The target is a plasmid pRiA4b Orf3-like domain-containing protein from Streptosporangiaceae.

Target sequence: MDTIHQLKVSLRGVQPVVWRRVHVASTANLWELHCIIQAAMGWENIHLHVFVKDWIEYGDNAKSGYDVTLARLLPKAGARLAYRYDFGDRWDHDIEVEKIHRPAKNVAYPRCSAGGRACPPEDSGGRALSGSAACP

Starting nanobody: QVQLQESGGGLVQAGGSLRLSCAASGSTSSINSMGWYRQAPGKQREFVAISHGGITNEAGSVKGRFTISRDNAKNTVYLQMNSLEPEDTAVYYCNVFEGFVFYWGQGTQVTVSA

This is the structural model for those sequences.
């Protein structure tokens, strides 16, 4: 594990903004990132998903994300990636690389270090629910 | 801490079948995903199959020949491998995601002879 991507994941169209800060090995593939986001948002990974970068879709019913790493796809701070979960409810997210850093000693990765607001429950029809949230 | 117990590997002739299983224990919450990767000598570890949320995906190179299935009550994932080819020779690793942690098995060798 050479470097860590620090990512801010923000749910679009929900006010106040629902977001999480996750720290992910730069060698992680897009499937692993999907799992991490699901856990960070408190979702059960029961719907289809897709990532989008430069008009290319990776994930369900799209190009395979299992061989695509964060280091390759998002090589520097400021890089952005779109993520949709649940094609019916369309939970769209903006993902931004905040920085790429060295792993801290005695810290396990992946991890969620910060967040705002509780995520909407799955299958809620796209509506935001208010509440406080912390990383899991 | 999740512990993984893999079984089912071995030596088989081309055209044969094997069934791999991986039981996960020690989980304190629902296991998000369970699946299989493989690594042939001198190659990178590659995706084989995954099961998550009632959805299954198999790599294109094994689709139609390998079938992943999962018994959630036992936290056990299976890989039924049919019509095996020498190119399927590899160490097969169970992979589980639970609680922000990716767990990997020790691997089980599958060898397919011509």
């Amino acid at each position: 594990m050479d470097t860590i991507h620090q990512l801010k994941v923000s749910l679009r169209g929900v006010q106040p903004v629902v977001w999480r800060r996750v720290h992910v090995a730069s060698t992680a593939n897009l499937w692993e990132l999907h799992c991490i986001i699901q856990a960070a948002m408190g979702w059960e990974n029961i719907h289809l998903h897709v990532f989008v970068k430069d008009w290319i879709e990776y994930g369900d019913n799209a190009k395979s994300g299992y061989d695509v790493t964060l280091a390759r796809l998002l090589p520097k701070a400021g890089a952005r990636l779109a993520y949709r979960y649940d094609f019916g409810d369309r939970w769209d997210h903006d993902i931004e690389v905040e920085k790429i850093h060295r792993p801290a000693k005695n810290v396990a990765y992946p991890r969620c270090s910060a967040g705002g607001r509780a995520c909407p429950p799955e299958d809620s029809g796209g509506r935001a629910l208010s509440g406080s949230a912390a990383c899991p | 801490q999740v512990q993984l117990q893999e079984s089912g590997g071995g030596l088989v002739q081309a055209g044969g079948s094997l069934r791999l299983s991986c039981a996960a224990s020690g989980s304190t919450s629902s296991i998000n995903s369970m699946g299989w990767y493989r690594q042939a000598p001198g190659k990178q570890r590659e995706f084989v199959a995954i099961s998550h949320g009632g959805i299954t995906n198999e790599a294109g190179s094994v689709k139609g020949r390998f079938t992943i299935s999962r018994d959630n009550a036992k936290n056990t994932v299976y890989l039924q491998m049919n019509s095996l080819e020498p190119e399927d020779t590899a160490v097969y690793y169970c992979n589980v995601f639970e609680g922000f942690v990716f767990y990997w098995g020790q691997g089980t060798q599958v060898t397919v002879s011509a």

Every structure and binding outcome here is a computed prediction, not a measurement.

## Mutant 1

The binder's Phe97, Phe100 and Phe102 cover a target patch around Cys35, Ile36, Ala39 and Pro110. Does predicted binding get worse or better with methionine, lysine and asparagine, respectively, in their place?

Far worse, most likely, so the starting design remains the running best. No reliable bound arrangement emerges, probably because this largely nonpolar patch suits aromatic rings better than charged or polar groups.

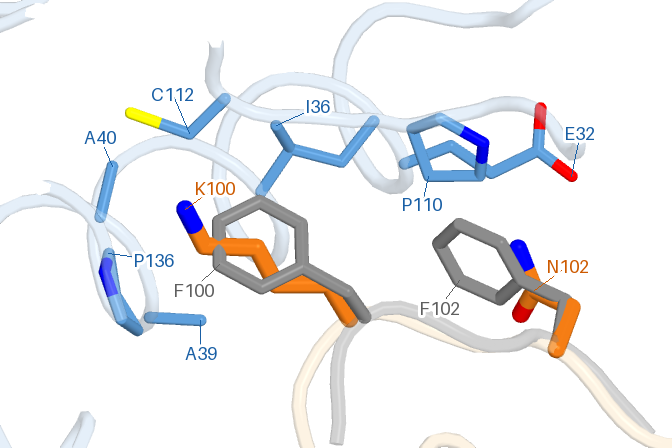
Lysine and asparagine in place of Phe100 and Phe102, overlaid on the earlier pose near target Ile36 and Pro110, with old side chains gray, new ones orange and target residues blue. These views use one predicted model apiece and draw its polar contacts as dashes; the text follows the consensus of the predictions, so the two can differ.

## Mutant 2

Binder Gly53 grazes target Asn45 and Ile46, while Phe100 sits among target Ile36, Ala39, Ala40, Pro110, Arg111, Cys112 and Pro136. Would phenylalanine in place of Gly53 and tryptophan in place of Phe100 be a gain or a loss?

Neither, by prediction, and both are dropped. Phe53 meets target Glu44 and Asn45, and Trp100 keeps the old neighbours except Pro136. The larger ring appears tolerated, though the two effects could cancel.

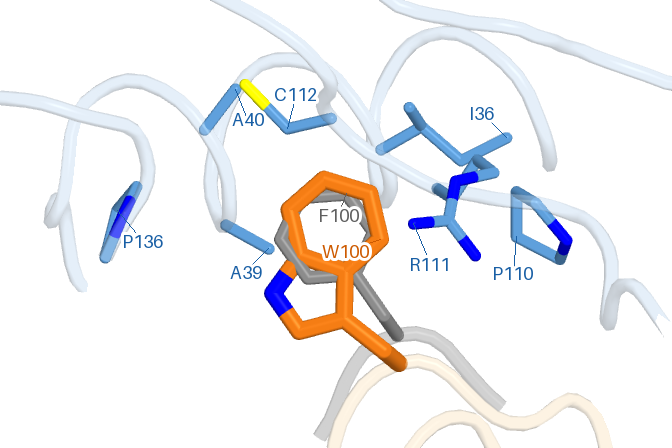
Tryptophan in place of Phe100, among target Ile36, Ala39, Pro110 and Pro136.

## Mutant 3

Binder Gly53 and Ile55 skim the target loop from Asn45 to Leu48, and Glu58 has no lasting contact. Is it correct that asparagine, serine and tyrosine in their respective places outperform the running best?

Correct, as modelled, and this becomes the running best. Asn53 hydrogen-bonds to the backbone of target Asn45, while Ser55 and Tyr58 find no steady partner and binder Phe102 leaves target Cys35. The new bond is a plausible cause, but is not tested alone.

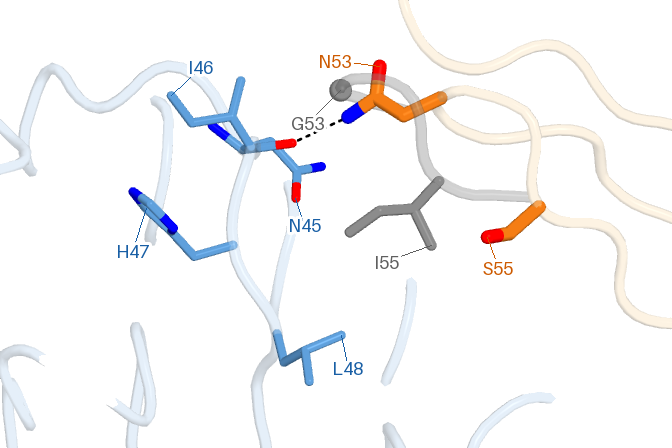
Asparagine and serine in place of Gly53 and Ile55, beside target Asn45 through Leu48.

## Mutant 4

Binder Asn53 holds that backbone bond, and Phe102 rests against target Glu32, Ile36 and Pro110. Would phenylalanine in place of Asn53 and lysine in place of Phe102 make binding weaker or stronger?

Far weaker, the prediction says, and neither is kept. No dependable complex forms. Lysine might pair with target Glu32, but losing both the ring and the hydrogen bond probably outweighs that attraction.

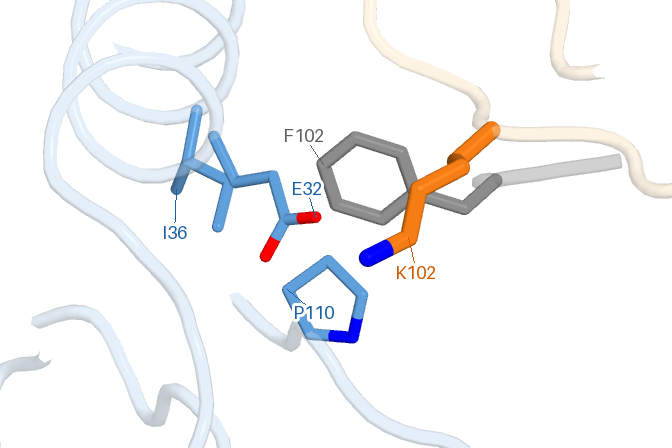
Lysine in place of Phe102, overlaid on the earlier pose near target Glu32, Ile36 and Pro110.

## Mutant 5

Binder Asn32 hydrogen-bonds to the backbone of target Glu44, and Ser55 has no steady partner. Does binding get worse or better with lysine in place of Asn32 and arginine in place of Ser55?

Better, as computed, and both are carried forward. Lys32 lies against target Glu44 and forms a salt bridge with it, while Arg55 only brushes target Leu48. Pairing opposite charges may explain the gain, though either mutation could contribute.

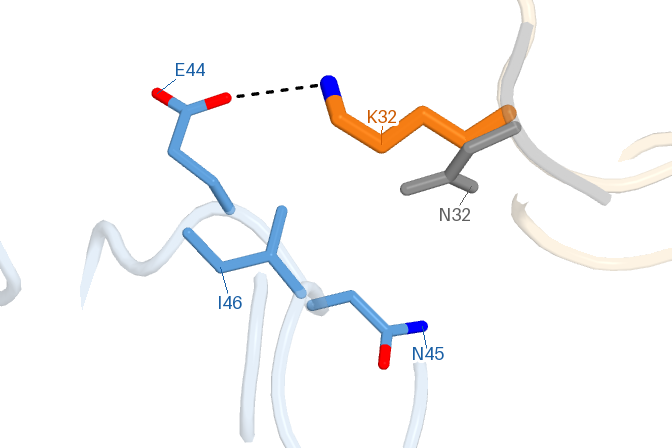
Lysine in place of Asn32, beside target Glu44, Asn45 and Ile46.

## Mutant 6

Binder Ser30 has no stable contact, His52 touches target Trp31 and hydrogen-bonds to target Asn45, and Asn57 meets target Tyr66. Would glycine, tryptophan and valine in place of these three binder residues be a gain or a loss?

Neither is predicted, so the running best stands. Trp52 additionally reaches target Cys35, Gln38 and Glu44, and Val57 adds target Asp60. Losses elsewhere, including binder Ile50's contact with target Tyr66, may offset the wider coverage.

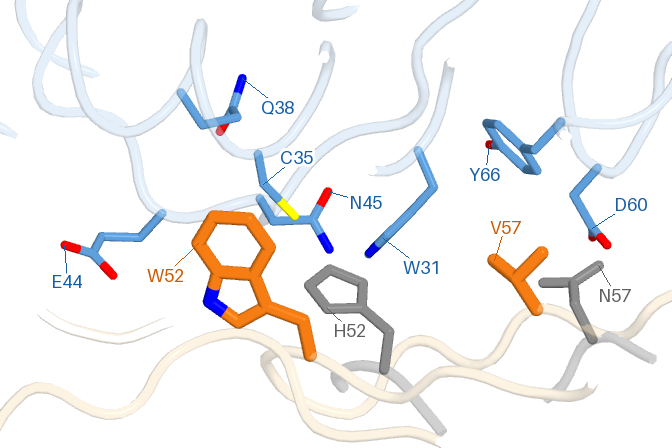
Tryptophan and valine in place of His52 and Asn57, near target Trp31, Asn45, Asp60 and Tyr66.

## Mutant 7

Binder His52 contacts target Trp31 and Asn45, while Phe97 and Phe100 share target Ile36 and Ala39. Is it correct that lysine in place of His52, tryptophan in place of Phe97 and glutamine in place of Phe100 outperform the running best?

Incorrect; the mutant is predicted to fall far behind and is discarded. It finds no convincing position on the target. Polar glutamine in a nonpolar pocket is one suspect, and crowding by Trp97 is another.

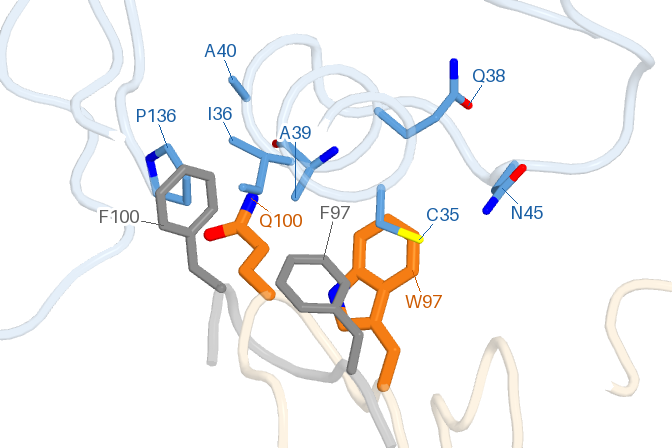
Tryptophan and glutamine in place of Phe97 and Phe100, overlaid on the earlier pose near target Cys35, Ile36 and Ala39.

## Mutant 8

Binder Lys32 pairs with target Glu44, His52 bonds to the side chain and backbone of target Asn45, and Glu98 lacks a steady contact. Would asparagine, tyrosine and glutamine in their respective places bind more weakly or strongly?

Much more weakly, by prediction, and none is kept. Asn32 and Tyr52 each hydrogen-bond to target Asn45, but the salt bridge and histidine's bond to the target backbone disappear, which may together explain the drop.

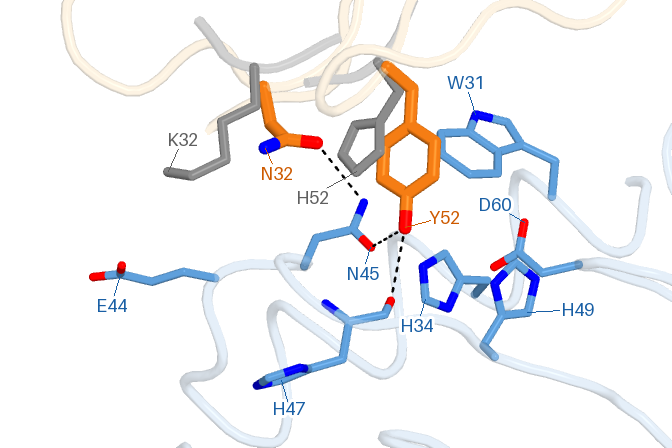
Tyrosine and asparagine in place of His52 and Lys32, near target Trp31, Glu44 and Asn45.

## Mutant 9

Binder Ile50 leans on target Trp31 and Tyr66, while Phe97 and Phe102 both touch target Ile36. Does binding get worse or better with leucine in place of Ile50, arginine in place of Phe97 and tyrosine in place of Phe102?

Far worse, as modelled, so nothing carries forward. No trustworthy pose is available to inspect. Arginine is the most drastic change, and burying its charge against a nonpolar helix face would probably be costly.

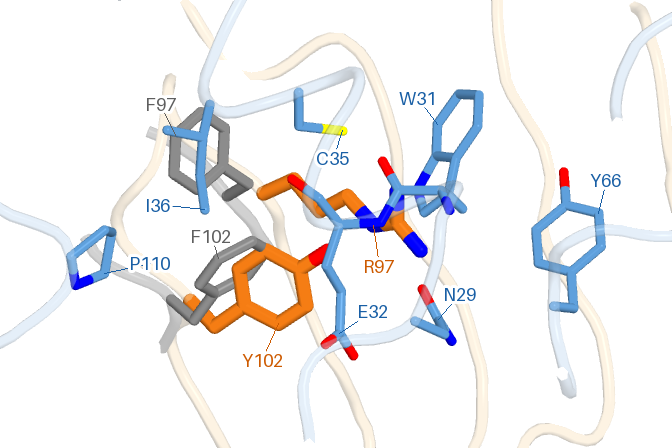
Arginine and tyrosine in place of Phe97 and Phe102, overlaid on the earlier pose near target Glu32, Cys35 and Ile36.

## Mutant 10

Binder Lys32 bridges to target Glu44, and Arg55 grazes target Leu48. Would asparagine in place of Lys32 and isoleucine in place of Arg55 be a gain or a loss?

A predicted loss, and the running best holds. Asn32 returns to bonding the backbone of target Glu44, and Ile55 makes no lasting contact. This again suggests that positive charge helps here, without separating the two positions.

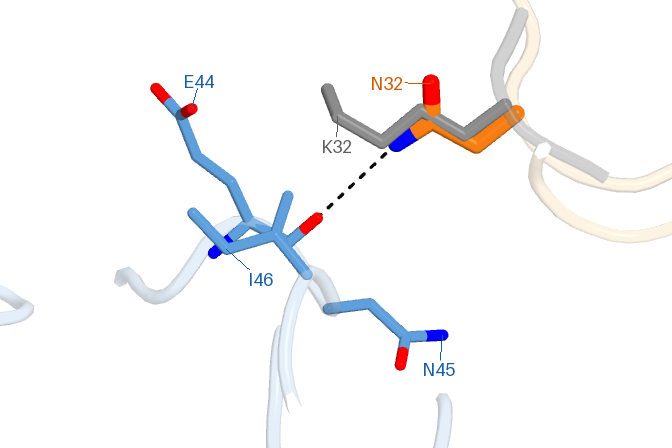
Asparagine in place of Lys32, beside target Glu44, Asn45 and Ile46.

## Mutant 11

Binder Ser33 brushes target Trp31, Asn53 bonds to target Asn45, and Phe97 covers target Cys35, Ile36 and Ala39. Is it correct that isoleucine, glutamine and leucine in place of these three binder residues outperform the running best?

Incorrect; computed binding is far poorer, and all three are dropped. The binder's placement becomes uncertain, so contacts cannot explain why. Leucine may cover too little of the helix, or the other two may be too bulky.

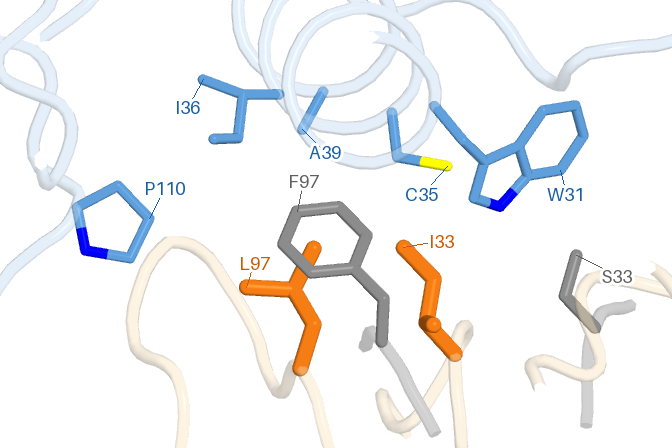
Leucine and isoleucine in place of Phe97 and Ser33, near target Trp31, Cys35 and Ile36.

## Mutant 12

Binder His52 meets target Trp31 and Asn45, Asn57 touches target Tyr66, and Val101 has no steady partner. Would tryptophan in place of His52, valine in place of Asn57 and alanine in place of Val101 make binding weaker or stronger?

Stronger, by prediction, making this the running best. The pose shifts, Trp52 and Val57 spread as in mutant 6, and binder Ser33 hydrogen-bonds to target Trp31. Mutant 6 only tied, so gaining Ala101 or retaining Ser30 apparently matters. Direct contacts do not explain this, but loop shape might.

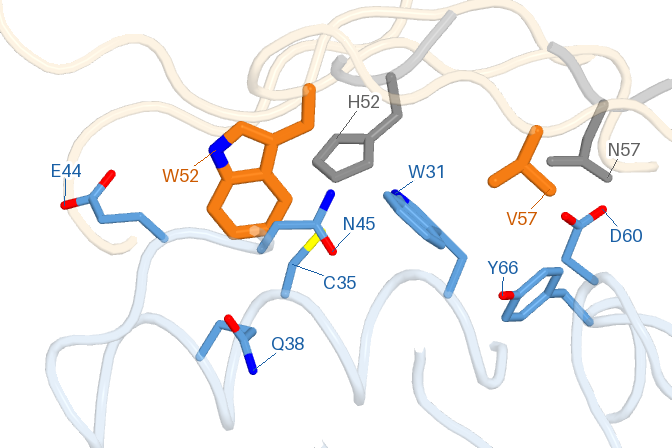
Tryptophan and valine in place of His52 and Asn57, near target Trp31, Gln38, Asp60 and Tyr66.

## Mutant 13

Binder Trp52 spans target Trp31, Cys35, Gln38, Glu44 and Asn45; Val57 meets target Asp60 and Tyr66; Ala101 lacks steady contact. Does binding get worse or better with tyrosine, leucine and valine in their respective places?

Far worse, as computed, and none is retained. Tyr52 misses target Gln38 and Glu44 and loses the hydrogen bond to Asn45, while binder Lys63 loses its salt bridge to target Asp60. These losses seemingly outweigh Leu57 reaching target Trp31 and Lys32 bridging to target Glu44.

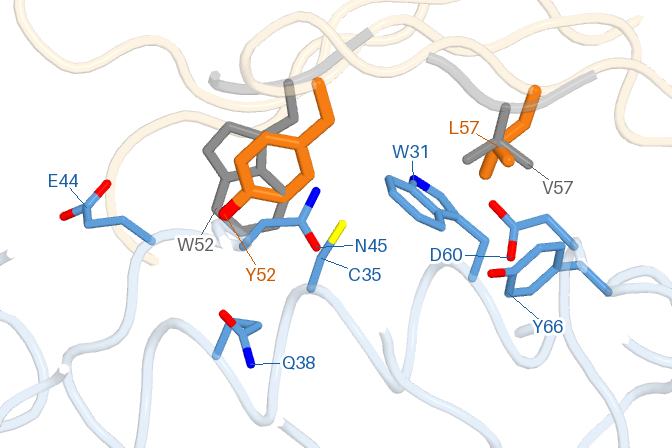
Tyrosine and leucine in place of Trp52 and Val57, near target Trp31, Gln38, Asp60 and Tyr66.

## Mutant 14

Binder Ser33, Ile50 and Trp52 all touch target Trp31. Would arginine, threonine and asparagine in their respective places be a gain or a loss?

A large predicted loss, leaving the running best unchanged. Arg33 lies against target Trp31 and Cys35 without serine's hydrogen bond, Thr50 merely grazes target Tyr66, and Asn52 keeps only target Trp31 and Asn45. Thinner nonpolar packing around the target's tryptophan is a likely cause.

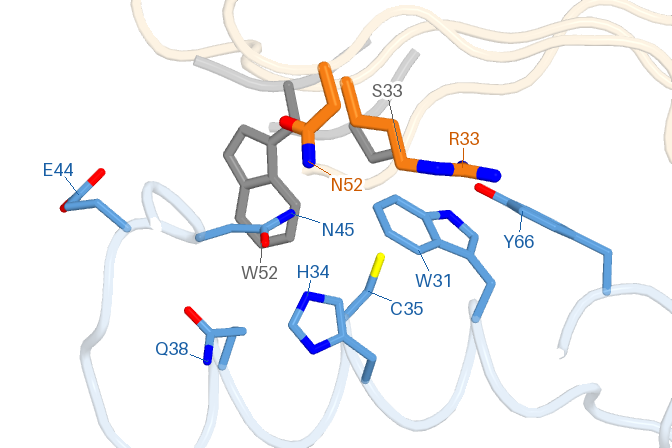
Asparagine and arginine in place of Trp52 and Ser33, near target Trp31, Cys35 and Asn45.

## Mutant 15

Binder Tyr58 skims target Asp60, and Phe100 fills the pocket lined by target Ile36, Ala39 and Pro110. Is it correct that histidine in place of Tyr58 and leucine in place of Phe100 outperform the running best?

Incorrect; the pair is predicted to underperform and is dropped. Leu100 no longer reaches target Ala39, Ala40 or Pro136, suggesting that it underfills the pocket. The salt bridge from binder Lys63 to target Asp60 also goes.

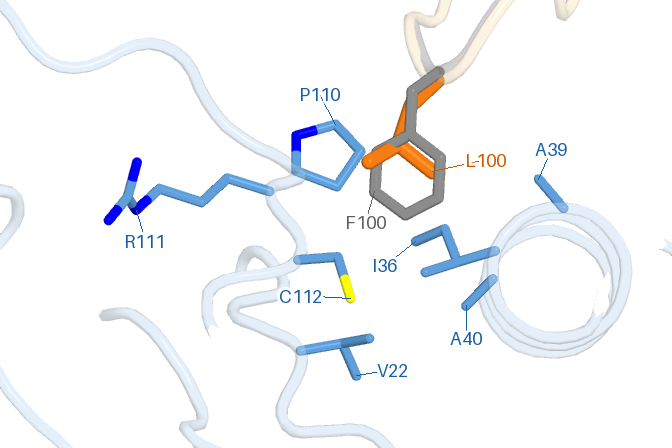
Leucine in place of Phe100, among target Ile36, Ala39, Ala40 and Pro110.

## What the predictions favor

The overall best is mutant 12, predicted to bind far better than the start. It carries Lys32, Trp52, Asn53, Arg55, Val57, Tyr58 and Ala101.

Final nanobody: QVQLQESGGGLVQAGGSLRLSCAASGSTSSIKSMGWYRQAPGKQREFVAISWNGRTVYAGSVKGRFTISRDNAKNTVYLQMNSLEPEDTAVYYCNVFEGFAFYWGQGTQVTVSA

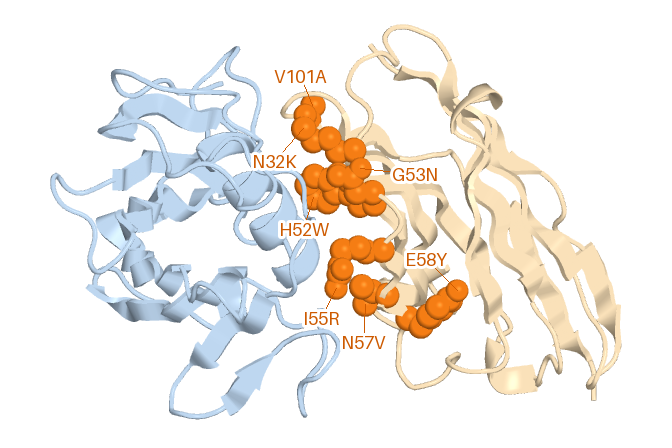
The final complex, with the target pale blue, the binder pale orange and side chains that differ from the start as orange spheres.

The predictions favor phenylalanines at binder positions 97, 100 and 102, covering the target helix around Ile36 and the neighbouring Pro110. They also favor binder Ser33, Ile50 and a broad tryptophan at 52 around target Trp31, accompanied by valine at 57 against target Tyr66 and alanine at 101.

Around this core, they favor a hydrogen-bonding asparagine at binder position 53 and positive side chains at 32 and 55, near the target loop from Glu44 to Leu48. In the final model Arg55 lies along that loop, though Lys32's salt bridge does not persist. The binder framework adds Phe47 against target Tyr66 and Lys63 paired with target Asp60.

Because the mutations come in groups, these individual preferences remain inferences. The predictions argue against charged, polar or smaller replacements for the three phenylalanines, and against tyrosine or small polar residues where Trp52 meets the target.